# Exploring a minibinder against an RsbRD N-terminal domain

The target is an Archaeoglobales protein annotated as containing an RsbT co-antagonist RsbRD N-terminal domain.

Target sequence: MIKFSEEKRKKILEDWQKLLLANYPVEPVIEITDYIEECTKALLGFVEAYYEGREVDVDEAVDDLMRFLATDKNLTPGESIAQLLHLKKLLLKTFPDMTIDDFVKISNAIDSLACKAFNKYMEAREHIYSLRVKEKDKTIEMMRKAMDLYEQYYGHLSLEP

The starting binder has 89 residues and four helices: GFRRRLLNLARLAQGSEDAHVQLYNALFDVGQSAISRLEEMIEDGDADKEEIESTFRILFQAIKVLVAIVDGKDSQQLIEAVNEFFDNQ

Folding the sequences together gives this model.
């Protein structure tokens, strides 16, 4: 019953991209906006394909979006996954004559994206946490080297002319 | 310049993992360069004492900022740390 016209796709994507970038903590550069455009187009295309009974691989798009969201310290994990769930509301707004059966189909598609997104988000966060551990280790090592050099140089000056 | 760039990163680091990483890497590179220079000067035996002292100052000031970063200090605290780094040169 619902038909994804080019006009409706454009409207959904514009609204969704605004939500995704509304609270992003740095000014987005063209590489970020292109990245988000490609991710959202692929994800909406998956929802359309699923509704039509076609299979589409979206692993890369989900991974890309979750890596973007994981770098935003102002978003909780739940808020990050909720960005995918917001698509349900946008689709209801864009297709107000949608039947309950139509809504169940697109909700199932979006729910499957959210499940995949959780795993990808956790992978991205685990990588960030490993970077933090490395930072602490590198800083401690630098402190030890600095103290060793300091003692090497100054530890002898008080005993020598 | 370099000072303004680091202050911008410090302001953004609380909300951005990318700004955090860039700030950390910039200060780590300063510290690593200071270590390398100290190793050369201490090995040389003829090194200028004032240059050694100023290089140690740079190194310990860079470490202070690195510690503030890894301790998760907020943006205002990081801005203060970066300003102290430049003001104590």
């Amino acid at each position: 019953m619902i038909k994804f016209s080019e006009e409706k796709r454009k409207k959904i994507l514009e609204d969704w991209q605004k939500l995704l970038l509304a609270n992003y903590p740095v000014e987005p550069v063209i590489e970020i906006t292109d990245y988000i455009e490609e991710c959202t187009k692929a994800l909406l295309g998956f929802v359309e394909a699923y509704y039509e009974g076609r299979e589409v691989d979206v692993d890369e798009a989900v991974d890309d979006l979750m890596r973007f969201l994981a770098t935003d310290k102002n978003l909780t994990p739940g808020e990050s996954i909720a960005q995918l769930l917001h698509l349900k509301k946008l689709l209801l707004k864009t297709f107000p004559d949608m039947t309950i059966d139509d809504f169940v189909k697109i909700s199932n598609a979006i729910d499957s994206l959210a499940c995949k997104a959780f795993n990808k988000y956790m992978e991205a966060r685990e990588h960030i946490y490993s970077l933090r551990v490395k930072e602490k280790d590198k800083t401690i090592e630098m402190m030890r080297k600095a103290m060793d050099l300091y003692e090497q140089y100054y530890g002898h000056l008080s005993l020598e002319p | 310049g370099f000072r303004r760039r680091l202050l911008n990163l410090a302001r953004l680091a609380q909300g951005s993992e990318d700004a955090h990483v860039q700030l950390y890497n910039a200060l780590f590179d300063v510290g690593q360069s200071a270590i390398s220079r100290l190793e050369e000067m201490i090995e040389d035996g003829d090194a200028d004492k004032e240059e050694i002292e100023s290089t140690f100052r740079i190194l310990f000031q860079a470490i202070k900022v690195l510690v503030a970063i890894v301790d998760g200090k907020d943006s205002q605290q990081l801005i203060e740390a970066v300003n102290e780094f430049f003001d104590n040169q």

The site follows a helical stretch of the target from about I128 to Y154, with nearby patches around V26 and T71. All structures and effects on binding here are a model's predictions, not measurements.

Each round makes replacements in the parent, the best binder so far, and is compared with it.

## 1. V21I and Y24N

How do V21I and Y24N, both in helix 2, alter the interaction with the target?

The predicted interaction is essentially unaltered, and the parent stays. Binder I21, like the valine, only grazes the target. Binder N24 still rests against target E135 but loses the tyrosine's hydrogen bonds to that residue's backbone and to target T139, so those bonds appear dispensable here.

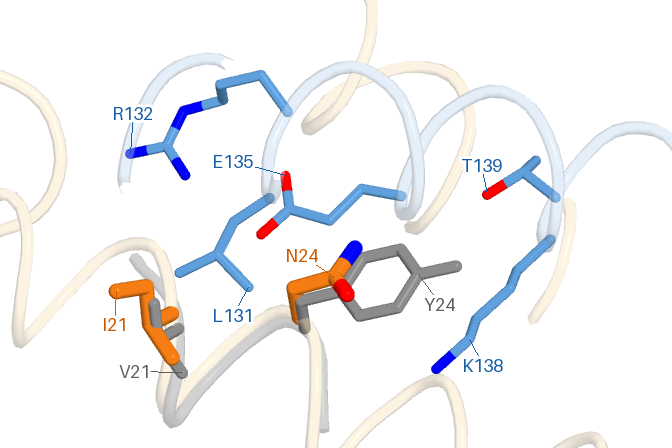
Y24N and V21I near target L131, R132, E135, K138 and T139, with old side chains gray, new ones orange and target residues blue. Only one of the repeated predictions is pictured each time, with dashes for its possible hydrogen bonds; the text counts only contacts that most of the models share.

## 2. Q14H, Y24N and I63M

What would you expect Q14H, Y24N and I63M to do to binding strength?

Probably nothing, by the prediction, so none is kept. In the binder's first loop, H14 stays peripheral, while N24 again gives up hydrogen bonds. In helix 3, the flexible M63 keeps the isoleucine's packing on target M142 and M143 and reaches A146, which binder F60 leaves. Hydrophobic contact seems merely redistributed.

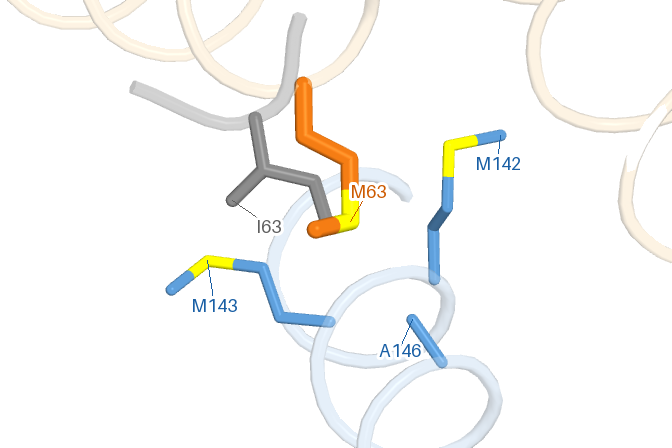
I63M beside target M142, M143 and A146.

## 3. E17K, Y24N and F56V

How do E17K, Y24N and F56V affect recognition of the target?

Predicted recognition suffers, and the parent stays. Binder E17, early in helix 2, forms salt bridges with target R125 and R132; lysine loses these and meets target H127 and L131 in a shifted pose. In helix 3, valine cannot span target L149, Y150, Y153 and Y154 as F56 does. Since Y24N was tolerated earlier, the charge reversal and lost ring are the likelier causes.

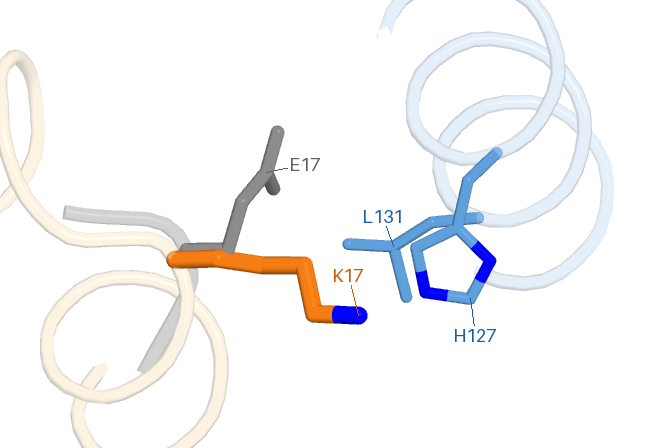
E17K near target H127 and L131, with the old binder laid onto the new pose.

## 4. I42T and K49M

What happens to the interaction with I42T and K49M?

It is predicted to stay much the same, and neither is kept. Late in helix 2, binder I42 packs against target L149, Q152 and Y153, whereas the smaller, polar threonine hydrogen-bonds to Y153. In helix 3, M49 gains packing on target Y154, possibly offsetting the loss.

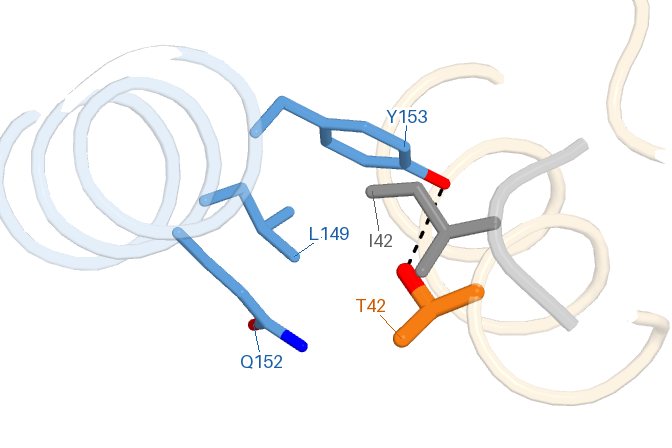
I42T beside target L149, Q152 and Y153.

## 5. S16G, I35L and F60M

Would S16G, I35L and F60M change the strength of binding?

Probably not, according to the model, and the parent stands. Binder loop position 16 remains marginal. In helix 2, L35 keeps target M142 and K145 but lets go of L149. In helix 3, M60 loses the ring's packing on target A146 and Y150. Binder L66 newly meets target M142, which may compensate.

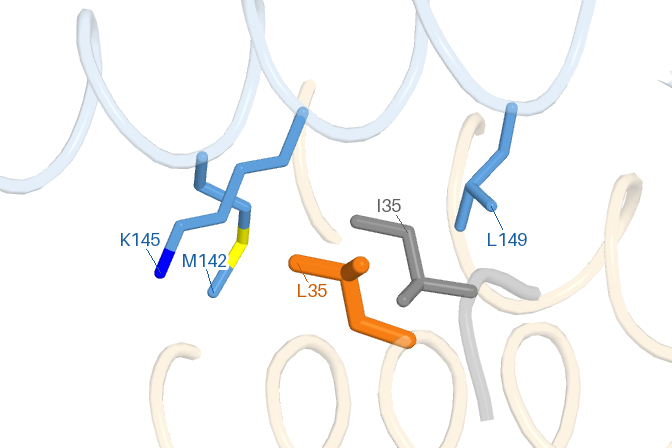
I35L beside target M142, K145 and L149.

## 6. Q14A, E17R and Y24K

How well is the target recognised after Q14A, E17R and Y24K?

Less well, in the prediction, so all are dropped. Binder A14 gains a backbone hydrogen bond to target K73, while K24 loses the tyrosine's hydrogen bonds. Binder R17 pairs with target E135 but puts positive charge beside target R132, formerly the glutamate's partner. Repulsion is plausible, and echoes round 3, though neither round isolates position 17.

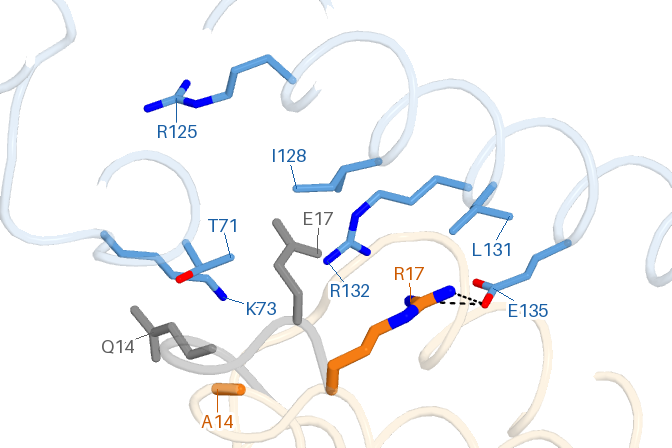
E17R and Q14A near target T71, K73, R125, R132 and E135.

## 7. A13Y, V21K and E53Q

How is the interaction altered by A13Y, V21K and E53Q?

The modelled interaction is about the same, and the parent stays. In helix 1, binder Y13 loses alanine's backbone bond to target K73, while binder R11 and L12 gain contact with target V29. Binder K21 finds no lasting partner, and Q53 in helix 3 only brushes target Y154, as the glutamate does. The binder's first helix seems able to trade contacts.

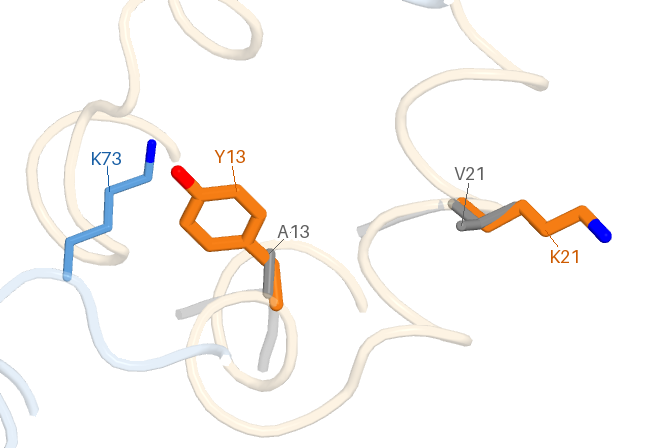
A13Y and V21K with target K73, the old binder laid onto the new pose.

## 8. F28Y and D71E

What should F28Y and D71E do to binding strength?

The model expects them to strengthen it, and this design becomes the parent. In helix 2, binder Y28 packs on target K138 and M142 just as phenylalanine does, and binder Q32 now joins it on M142. A hydroxyl may suit this partly polar spot. Binder E71, in helix 3, has no stable target contact, nor does the aspartate. The contacts do not clearly explain the gain.

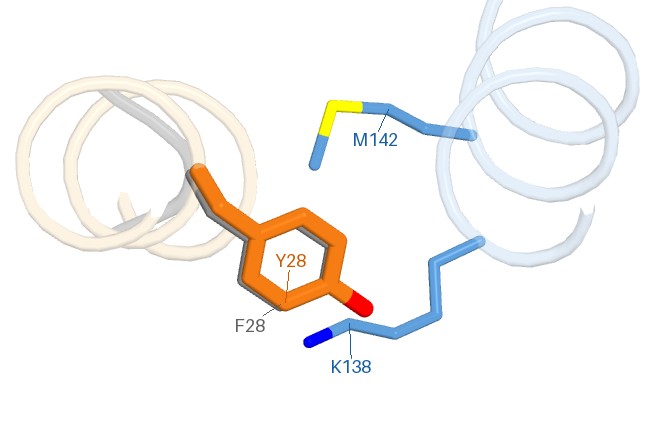
F28Y beside target K138 and M142.

## 9. I52P and Q76E

What is the effect of I52P and Q76E on recognition?

Predicted recognition looks essentially the same, and neither is kept. Proline can strain a helix, yet binder P52, early in helix 3, keeps the isoleucine's packing on target Y153, and binder L38 gains contact there. Position 76, in helix 4, stays clear of the target with either residue.

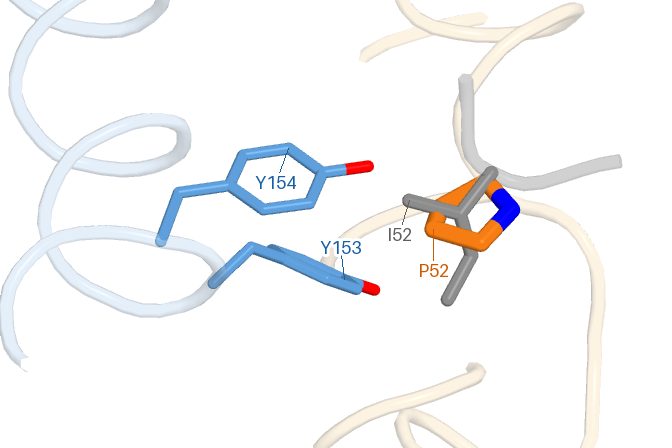
I52P beside target Y153 and Y154.

## 10. L12R, A47P and K73D

How do L12R, A47P and K73D alter the interaction?

The predicted interaction is enhanced, and all three join the parent. The pose shifts: where binder L12 in helix 1 meets target V26, the longer arginine lies along target V29, E31 and I32. Binder R11 and Q14 engage target Y24 and P25 respectively, while backbone bonds from binder A13, G15 and E17 disappear.

In the binder's loops, P47 just reaches target Y153 and D73 just reaches target K73. Proline may stiffen its loop and aspartate may suit the nearby lysine, but the credit cannot be divided.

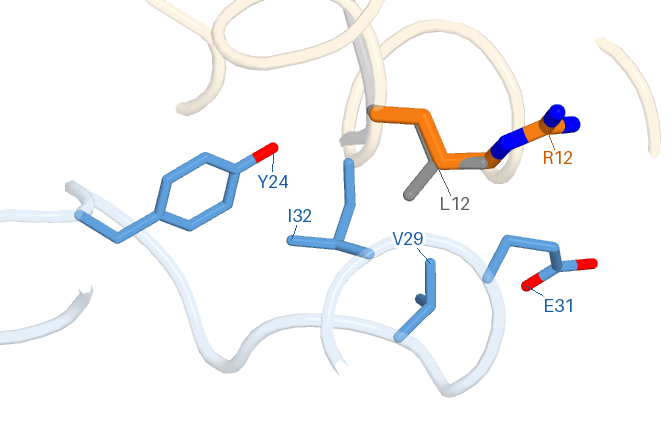
L12R near target Y24, V29, E31 and I32, with the old binder laid onto the new pose.

## 11. R11A, E53D and G72A

Would you expect R11A, E53D and G72A to affect binding strength?

Probably not, on this prediction, so the parent stays. Binder A11 loses arginine's packing on target V29 but keeps the backbone bond to target Y24. Binder loop position 72 likewise keeps its bond to target K73; backbone bonds need no particular side chain. Binder D53 adds a hydrogen bond to target Y154, without net benefit.

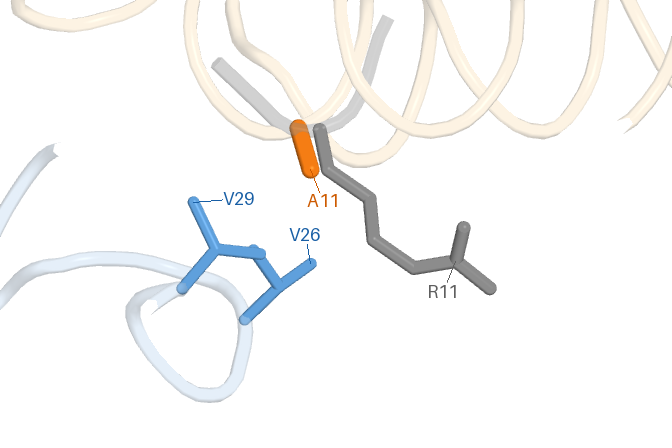
R11A near target V26 and V29.

## 12. Q32E and I52R

Does recognition change with Q32E and I52R?

It looks essentially the same in the model, and neither is kept. In helix 2, the similarly shaped E32 preserves packing on target M142. Binder R52 keeps target Y153 and extends to pack and hydrogen-bond with Y154. Meanwhile binder E39 and I42 come off target L149, perhaps cancelling that gain.

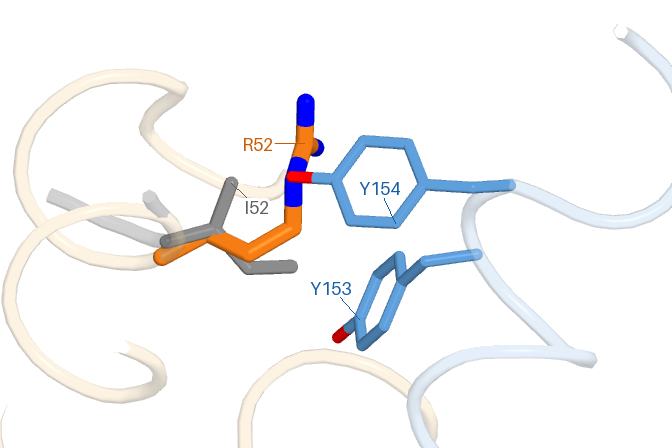
I52R beside target Y153 and Y154.

## 13. S16D, Q32E and V70L

What do S16D, Q32E and V70L do to the interaction?

They leave the predicted interaction about level, and the parent remains. Binder D16 stays marginal, and E32 again holds target M142. Late in helix 3, binder L70 retains valine's packing on target E135 and K136 and adds a backbone bond to target K73, though binder R12 leaves target E31 and I32.

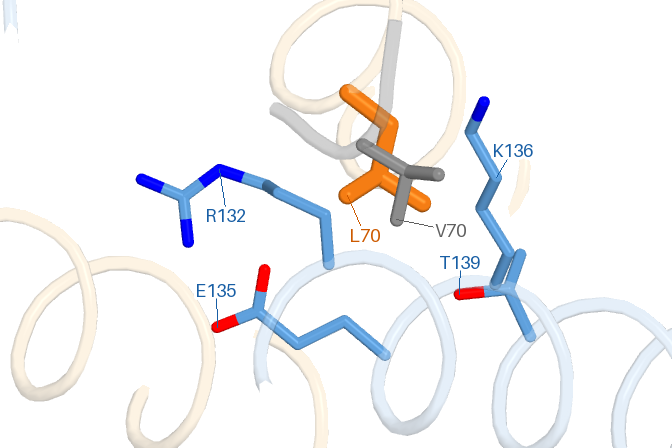
V70L near target R132, E135, K136 and T139.

## 14. I52R and V70L

What would I52R and V70L together do to binding strength?

Probably weaken it, the model suggests, so both are dropped. Binder R52 again reaches target Y154, and L70 now also presses on target T139. Binder R11 and R12 lose target V29, and R11 its bond to target Y24. Each replacement was tolerated in other company, so the combination may be unsettling helix 1.

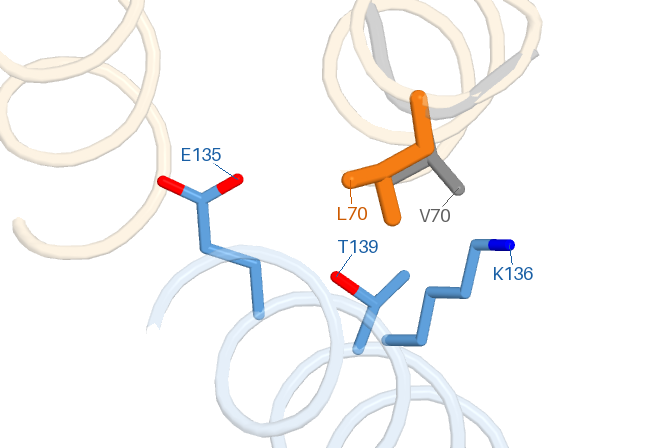
V70L near target E135, K136 and T139, with the old binder laid onto the new pose.

## 15. R11F, Y28W and Q76I

How does recognition respond to R11F, Y28W and Q76I?

Predicted recognition hardly changes, and the parent stays. Binder F11 keeps the arginine's contacts and adds target V26, while position 76 moves from target V26 to P25. Binder W28 covers target K138 and M142 as tyrosine does. These surfaces seem to accept greasier side chains without rewarding them.

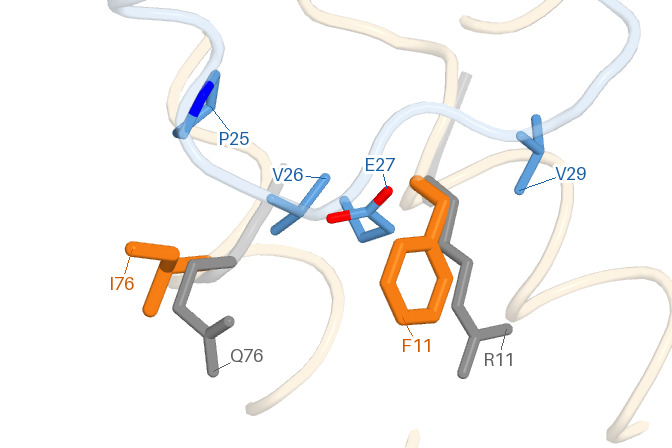
R11F and Q76I near target P25, V26, E27 and V29.

## 16. V70L and Q76E

How do V70L and Q76E alter the interaction?

The predicted interaction is diminished, and neither is kept. Binder L70 again reaches target T139, and binder R11 and R12 again leave target V29, as helix 1 regains some starting contacts. Binder Q76 packs on target V26 in this parent, and the charged glutamate loses that contact. Unlike in round 9, it has something to lose, though leucine's bulk may also matter.

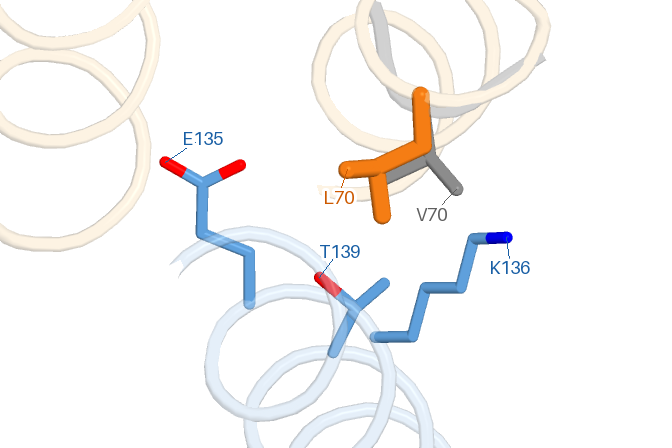
V70L near target E135, K136 and T139, with the old binder laid onto the new pose.

## 17. I42L and I52R

What would you expect of binding strength after I42L and I52R?

Probably weaker binding, by the prediction, so the parent stays. Binder L42 keeps target Q152 and Y153, adding a backbone bond to the latter, but loses L149. Binder R52 again engages target Y154. Losing L149 cannot be the whole explanation, since position 42 also gives it up in rounds 4 and 12; the contacts leave the cause unclear.

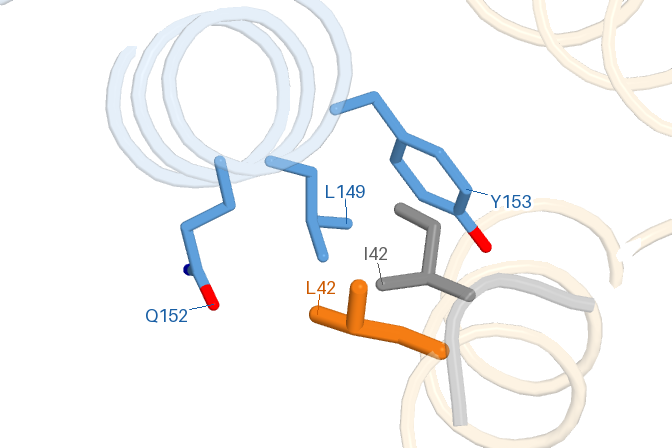
I42L beside target L149, Q152 and Y153.

## The resulting design

The best design comes from round 10 and carries L12R, F28Y, A47P, D71E and K73D. It is predicted to bind better than the start, with a confidently modelled interface.

Its sequence is: GFRRRLLNLARRAQGSEDAHVQLYNALYDVGQSAISRLEEMIEDGDPDKEEIESTFRILFQAIKVLVAIVEGDDSQQLIEAVNEFFDNQ

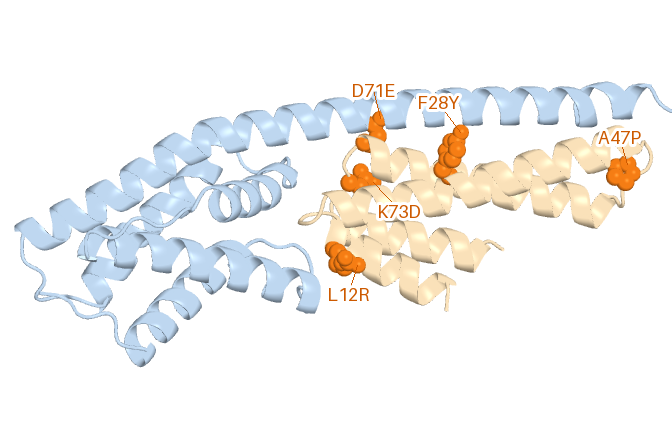
The final complex, with the target pale blue, the binder pale orange and side chains that differ from the start as orange spheres.

## What does this target want from a binder?

The predictions favor a hydrophobic face along the target's M142 to Y154 stretch, supplied by binder I35, L38, I42, I52, F56, L59, F60 and I63. Several tolerate other residues, but a large ring at 56 looks worth keeping. An aromatic at binder 28 suits target K138 and M142, with tyrosine in the best design. Binder H20 and Y24 supply hydrogen bonds around target E135, although those of Y24 appear optional.

At the target's P25 to I32 patch, the favored arrangement has a long arginine at binder 12, a backbone bond from 11 and an uncharged residue at 76. Proline at binder 47, glutamate at 71 and aspartate at 73 accompany the predicted gains, though none is tested alone.

The predictions argue against positive charge at binder 17, near target R132. They also advise caution with leucine at 70 and arginine at 52, which each appear in level or worse designs but never better ones. An added contact is worth judging by what the rest of the interface gives up.